Biochemist: Which surface of the target does the binder cover?

Structural biologist: Strands and loops carrying several aspartates, flanked by hydrophobic helix residues, on a polymerase nucleotidyl transferase domain-containing protein from unclassified Bacillota. Structures and binding effects alike are computed, with no experimental test.

Biochemist: The target sequence is MGFRMPRAREREKMLDAALQRFLSGVVSTDVEQVIHFGSHAAGSVNSSSDIDLIVIRPTSLPFVHRADDLVDLFPPGTPVDLLVYTPEEWSHLSANRGFHKQAREEGRVIYDARRRGRASVAEPGGA

The starting nanobody, numbered sequentially, is QVKLEESGGGLVQAGRSLRLSCAASEHTSSFSWMGWFRQAPGKERESVAVIIRFGGSTSYADSVKGRFTISRDNAKKTLYLQMNSLKPEDTAVYYCAARRFVSSSPPSWGQGTQVTVSS

Structure prediction before any mutation:
């Protein structure tokens, strides 16, 4: 997009930095995968864009609390939408053609604990 | 800070219905999720129903599936819980909760509304 406003560039830089801080912190957690989607992942950031993440972790916490320790890995005030699922829940959601299909087609696996120690994560998340 | 206010609770006979409302200070599209939770005396607070921002996916506690329906109205900034076929075991204080998609924001909670189901 050749018509981004100056504030969109500033916001994209802020979101990029915040995401990198988050990814540096998740290596010390039980997080198995992070999937990045939405306008930030697509490179179409505007002045109101957010970081959109799906996080997969083997937690026994109720849904309302699953993100509590993870949100602190971002700088305070970071505009982030963080949805946390267990691997089992995500497997069932990924079988749903609606939400799963869009997230898999548009999303990118940007962290995978099983592949972290290898050269690179070559495969995008799922389909 | 997000403000949430529940209404619609009361005393109702088993088998009857109630509709709970939760008025939010922001449009419902501002939240990663909104949900209803309940706490009976001497028990831990439990999830009843949750609706997620993306796709509007819903989830329910097994004990309420088929009887309760969560919904929202973005323009009215309101979350609803339609509770049909109420049972005495549904007696609890019902709470609305939501989390904004801004980091370091904890979930916001309403003050709760009492639902009492008599047999």
């Amino acid at each position: 997009m050749g018509f981004r406003m100056p504030r969109a560039r500033e916001r994209e830089k802020m979101l990029d930095a915040a995401l990198q801080r988050f990814l540096s912190g998740v290596v010390s957690t039980d997080v198995e995968q992070v999937i990045h989607f939405g306008s930030h992942a697509a490179g179409s950031v505007n002045s109101s864009s957010d970081i959109d993440l799906i996080v997969i972790r083997p937690t026994s916490l109720p849904f309302v609390h699953r993100a509590d320790d993870l949100v602190d890995l971002f700088p305070p005030g970071t505009p982030v939408d963080l949805l946390v699922y267990t691997p089992e829940e995500w497997s069932h959601l990924s079988a749903n053609r609606g939400f799963h299909k869009q997230a898999r087609e548009e999303g990118r696996v940007i962290y995978d604990a099983r592949r972290r120690g290898r050269a690179s994560v070559a495969e995008p998340g799922g389909a | 800070q997000v403000k949430l206010e529940e209404s619609g609770g009361g005393l109702v006979q088993a088998g009857r219905s109630l509709r709970l409302s939760c008025a939010a200070s922001e449009h419902t599209s501002s939240f990663s999720w909104m949900g209803w939770f309940r706490q009976a005396p001497g028990k831990e607070r439990e999830s009843v129903a949750v609706i997620i921002r993306f796709g509007g996916s819903t989830s329910y506690a097994d004990s309420v599936k088929g009887r309760f329906t969560i919904s929202r109205d973005n323009a009215k900034k309101t979350l609803y819980l339609q509770m049909n076929s109420l049972k005495p075991e549904d007696t609890a204080v019902y709470y609305c909760a939501a989390r904004r998609f801004v980091s370091s924001s904890p979930p916001s909670w309403g003050q709760g509304t009492q639902v009492t189901v008599s047999s």

What comes of mutating the binder's Phe54 to Tyr, Gly56 to Asp and Val102 to Ser?

Structural biologist: Phe54 lies against target Phe37, Asp52, Asp81 and Phe99, Val102 touches target Gly77, and Gly56 has no lasting contact. The design ranks better and becomes the parent. Tyr54 hydrogen-bonds to Asp52, Ser102 pairs backbones with target Val80, and Asp56 stays free. Either bond may help, but the mutations are not separated.

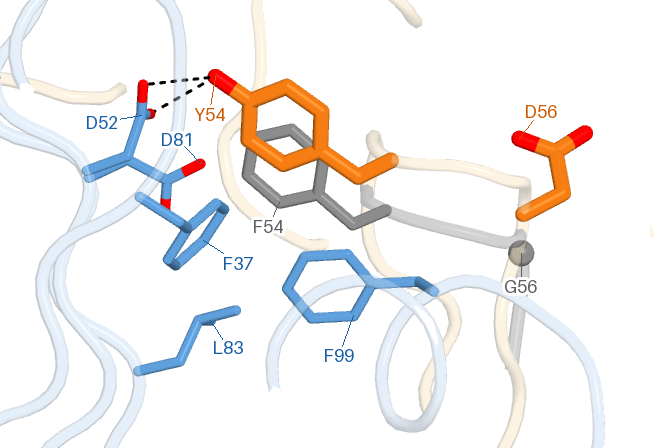
Phe54 to Tyr and Gly56 to Asp near target Phe37, Asp52 and Phe99, with old side chains gray, new ones orange and target residues blue. Here and below, any dashes link polar atoms that lie close in one sampled model; a bond that most other predictions lack is treated as absent in the text.

Biochemist: What about Ser32 to Trp with Trp33 to Ile, in CDR1?

Structural biologist: Ser32 hydrogen-bonds to target Asp81, while Trp33 rests on target Phe63 and Val64. The design ranks far worse, with no reliable pose. Crowding at 32 or lost hydrophobic cover at 33 could be responsible.

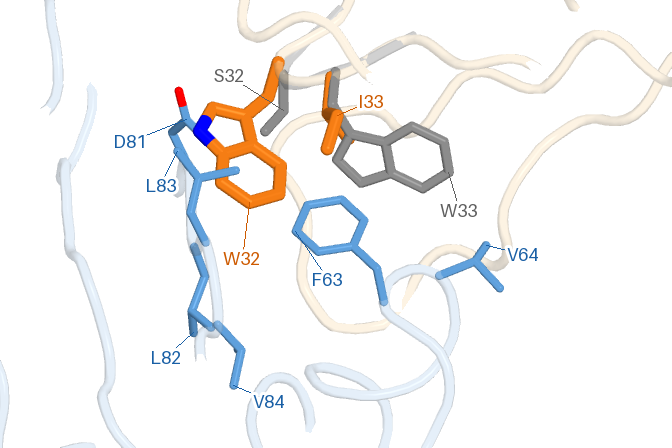
Ser32 to Trp and Trp33 to Ile, overlaid on the parent's pose near target Phe63, Val64 and Asp81.

Biochemist: And Ile52 to Tyr, in CDR2?

Structural biologist: Ile52 nestles against target Leu83, Phe99 and His100. Predicted binding is much weaker, and the placement is uncertain. The ring is probably too large for that space.

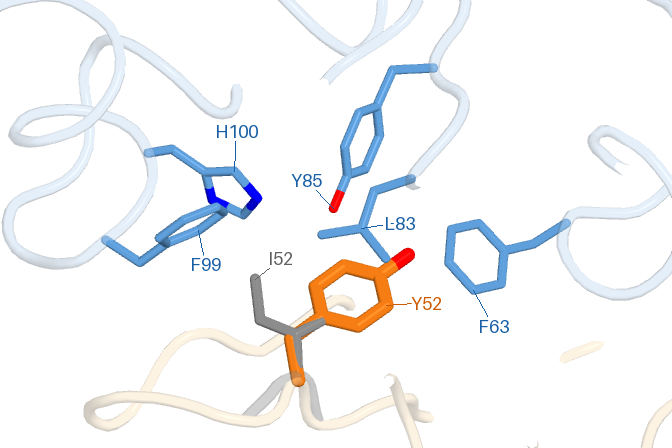
Ile52 to Tyr, superimposed on the parent's pose beside target Leu83, Phe99 and His100.

Biochemist: How does Gly55 to Pro fare?

Structural biologist: Gly55 makes no persistent target contact. The design ranks far lower and has no dependable pose. Contacts don't explain this, though proline may forbid a backbone shape that CDR2 needs.

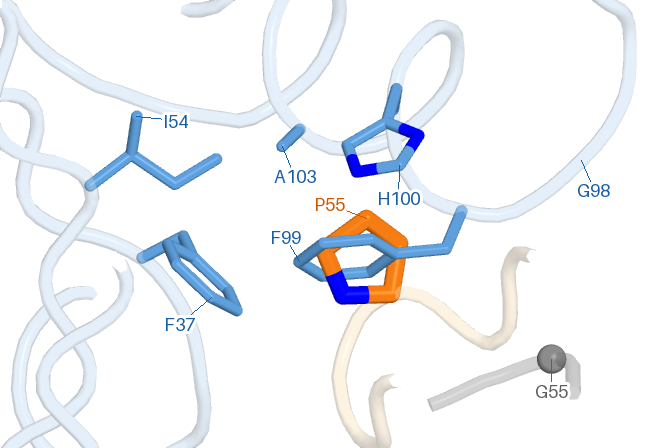
Gly55 to Pro, overlaid on the parent's pose near target Phe37, Phe99 and His100.

Biochemist: In CDR3, what does Phe101 to Thr do?

Structural biologist: Phe101 leans on target Asp50 and Asp81. The mutation is predicted to stabilize the complex and is carried forward. Thr101 still touches Asp81, and binder Tyr54 gains contact with target Leu83. A smaller side chain may fit between these carboxylates more easily than a phenyl ring.

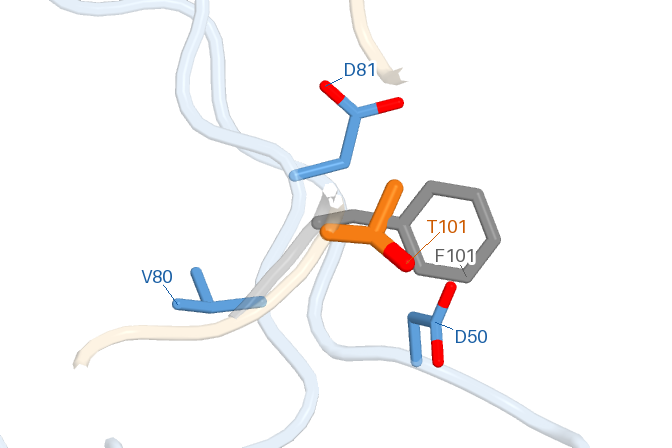
Phe101 to Thr beside target Asp50, Val80 and Asp81.

Biochemist: What about Ser32 to Thr?

Structural biologist: Serine's contact is that hydrogen bond to target Asp81. The ranking is essentially unchanged, so serine stays. Threonine keeps the bond and adds packing against Asp81 and target Leu83, suggesting that the hydroxyl matters more than the extra methyl.

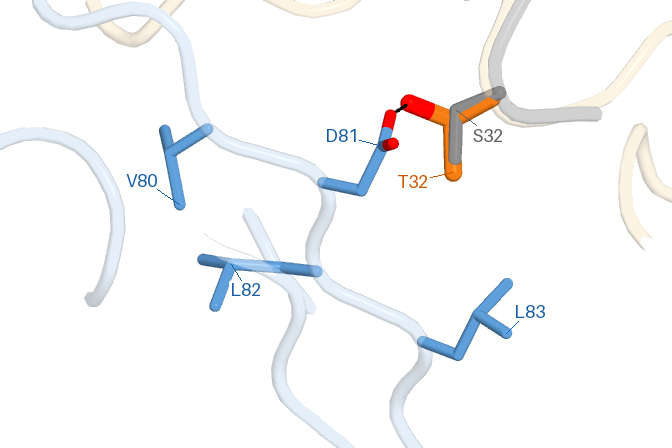
Ser32 to Thr next to target Asp81 and Leu83.

Biochemist: And Ser102 to Pro together with Pro107 to Glu?

Structural biologist: Ser102 pairs with the backbone of target Val80, and Pro107 touches target Val64. This design ranks much worse, and no trustworthy pose emerges. Proline lacks an amide hydrogen for backbone pairing, while glutamate brings charge to a hydrophobic contact. Either could be costly.

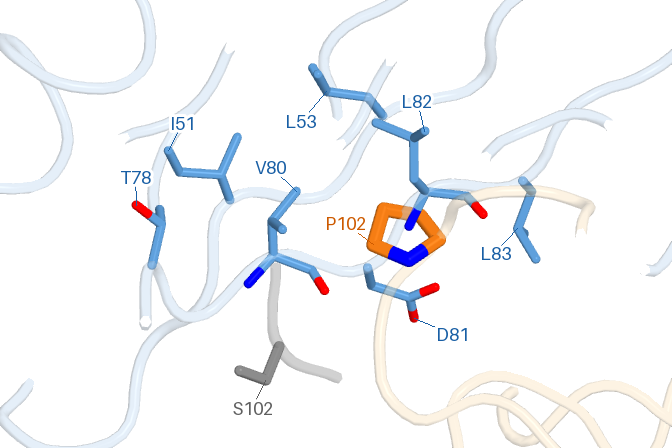
Ser102 to Pro, laid onto the parent's pose near target Thr78, Val80 and Asp81.

Biochemist: What happens with Tyr54 to His?

Structural biologist: In this parent, Tyr54 contacts target Phe37, Leu83 and Phe99 and hydrogen-bonds to target Asp52 and Asp81. Histidine ranks higher, giving a new parent. It keeps both phenylalanine contacts and the Asp81 bond, and binder Thr101 gains a backbone bond to target Val80. A ring NH may suit this partly aromatic, partly acidic site.

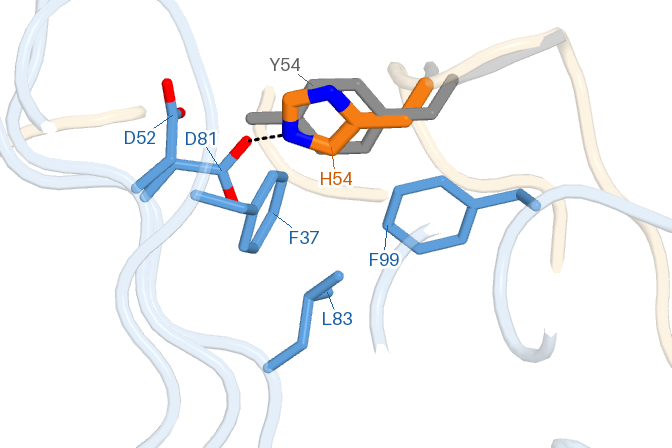
Tyr54 to His among target Phe37, Asp52, Asp81 and Phe99.

Biochemist: And Ser102 to Gly?

Structural biologist: Ser102 holds the backbone pairing with target Val80. Predicted binding is far weaker. Gly102's backbone bonds to target Asp50 and Asp81 instead, while binder Ser32 and His54 lose their bonds to Asp81, and Thr101 its bond to Val80. Added flexibility plausibly lets the loop slip out of register.

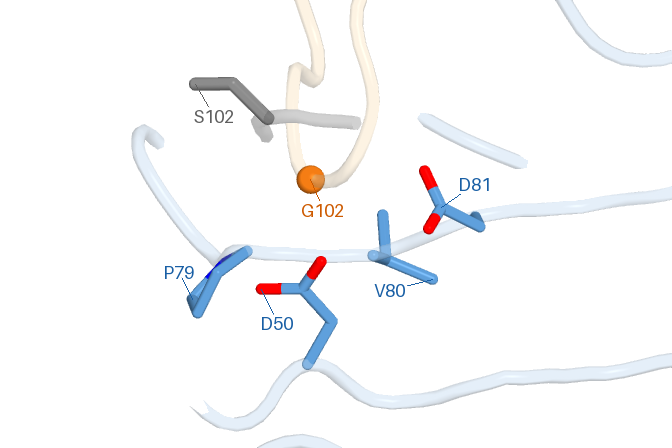
Ser102 to Gly near target Asp50, Val80 and Asp81, with the parent laid onto the new pose.

Biochemist: Next door, what does Ser103 to Asn do?

Structural biologist: Ser103 sits against target Val71, Phe74 and Thr78, bonding to the backbone of Pro75, Gly77 and Thr78. The design ranks lower. Asparagine adds bonds to the Val71 and Phe74 backbone, but binder Thr101 loses a bond to target Asp50, and Ser102 its Val80 pairing. The longer side chain seems to displace its neighbors.

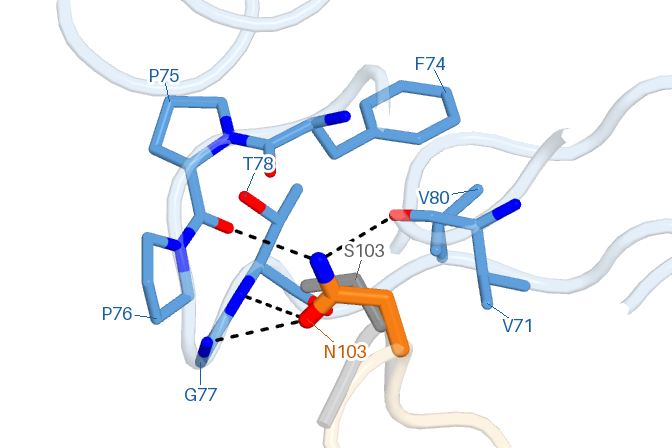
Ser103 to Asn beside target Val71 and the loop from Phe74 to Thr78.

Biochemist: How about Arg53 to Lys?

Structural biologist: Arg53 forms salt bridges with target Asp50, Asp52 and Asp81. Predicted binding is about the same, and arginine is retained. Lysine bridges only to Asp50, and binder Thr101 loses its bond there. Perhaps a positive charge near the cluster matters more than each individual bridge.

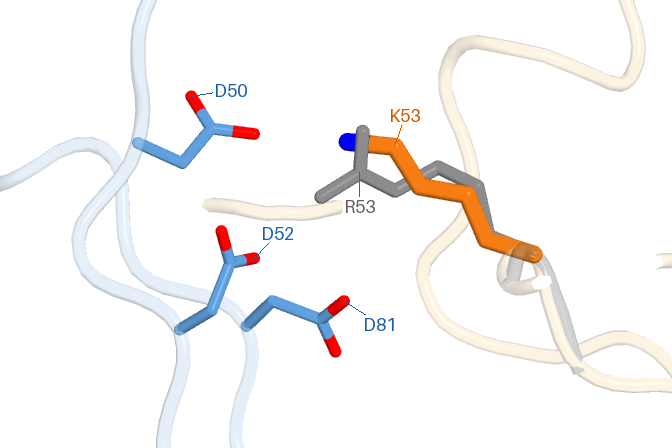
Arg53 to Lys facing target Asp50, Asp52 and Asp81.

Biochemist: And Ile52 to Ala with Thr101 to Phe?

Structural biologist: Ile52 contacts target Leu83 and Phe99, and Thr101 engages target Asp50, Val80 and Asp81. The pair is predicted to destabilize the complex greatly, leaving its geometry uncertain. Alanine probably leaves a gap, and phenylalanine was less favorable earlier, but their shares are unknown.

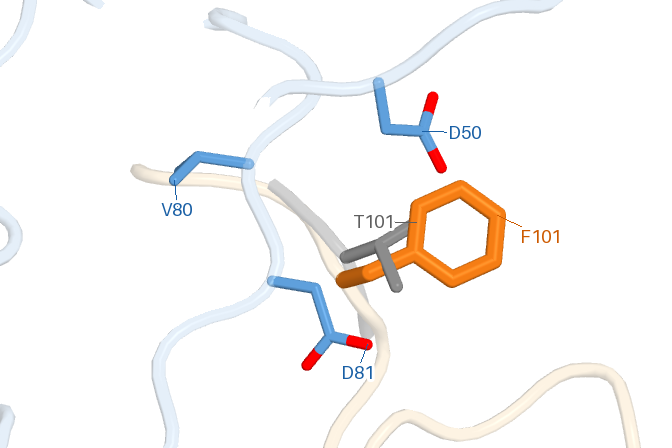
Thr101 to Phe near target Asp50, Val80 and Asp81.

Biochemist: What does Ser104 to Val do?

Structural biologist: Ser104 hydrogen-bonds to the backbone of target Gly77. The design ranks far worse. Valine touches target Val71 instead, while binder Ser103 loses its contact with Val71 and its bond to target Pro75. A branched, nonpolar group apparently disturbs the fit between the two loops.

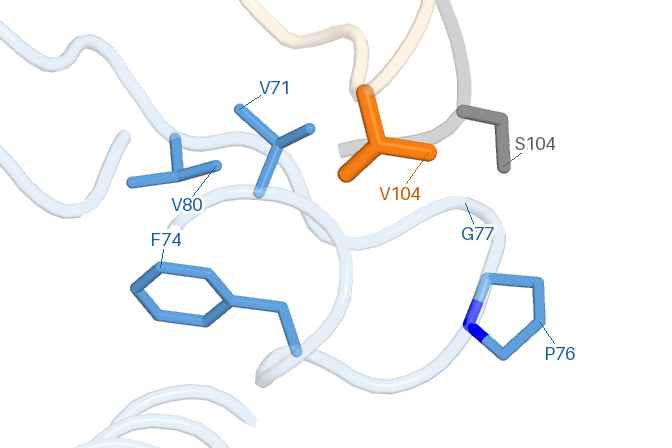
Ser104 to Val near target Val71, Phe74 and Gly77.

Biochemist: What about His54 to Trp plus Thr101 to Ile?

Structural biologist: His54 lies among target Phe37, Asp52 and Phe99 and bonds to Asp81. Thr101 touches Asp81 and bonds to target Asp50 and Val80. Predicted binding is stronger, so this becomes the parent. Trp54 keeps the aromatic contacts and the Asp81 bond, while Ile101 trades hydrogen bonds for packing against Asp50, Val80 and Asp81. More buried surface may help, though neither mutation can be credited alone.

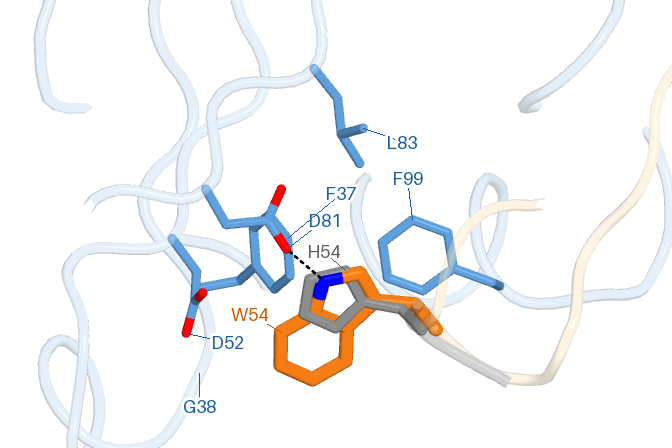
His54 to Trp among target Phe37, Asp52, Asp81 and Phe99.

Biochemist: And Trp54 to Tyr, Asp56 to Gly and Ser103 to Asn together?

Structural biologist: Trp54 has the contacts just described, Asp56 has no steady partner, and Ser103 grips the target's Phe74 to Thr78 loop. The design ranks much lower. Tyr54 bonds to target Asp52 and Asp81, Gly56 remains free, and Asn103 again adds backbone bonds. Tyrosine and asparagine each lost earlier comparisons, so both may contribute despite the extra bonds.

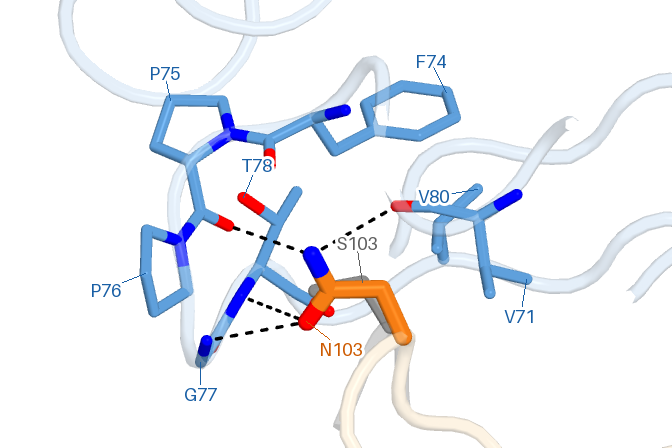
Ser103 to Asn against target Val71, Phe74, Pro76 and Thr78.

Biochemist: Which design is best overall?

Structural biologist: The one carrying Phe54 to Trp, Gly56 to Asp, Phe101 to Ile and Val102 to Ser. It ranks far better than the start, with a confidently predicted interface. Its sequence is QVKLEESGGGLVQAGRSLRLSCAASEHTSSFSWMGWFRQAPGKERESVAVIIRWGDSTSYADSVKGRFTISRDNAKKTLYLQMNSLKPEDTAVYYCAARRISSSSPPSWGQGTQVTVSS

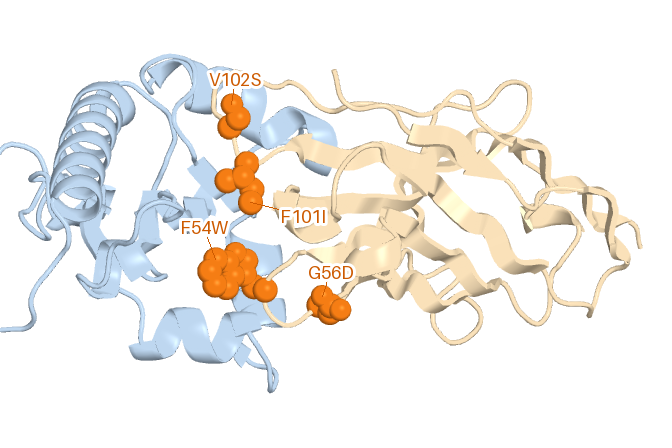
The final complex, with the target pale blue, the binder pale orange and side chains that differ from the start as orange spheres.

Biochemist: So what does this target want from a binder?

Structural biologist: Around the target's Asp50, Asp52 and Asp81, the predictions favor a positive charge at binder position 53, a small hydroxyl at 32, and a branched residue rather than phenylalanine at 101. At 54, they favor a ring with an NH donor that also reaches target Phe37 and Phe99. Ile52 covers target Leu83 and Phe99, Trp33 covers target Phe63 and Val64, and Arg99 pairs with target Asp68. Serines at 102 to 104 fit the target's stretch from Phe74 to Val80.

The predictions disfavor tyrosine at 52, proline at 55, glycine at 102 and larger residues at 103 or 104. Extra hydrogen bonds are worth little when they come at the expense of neighboring contacts.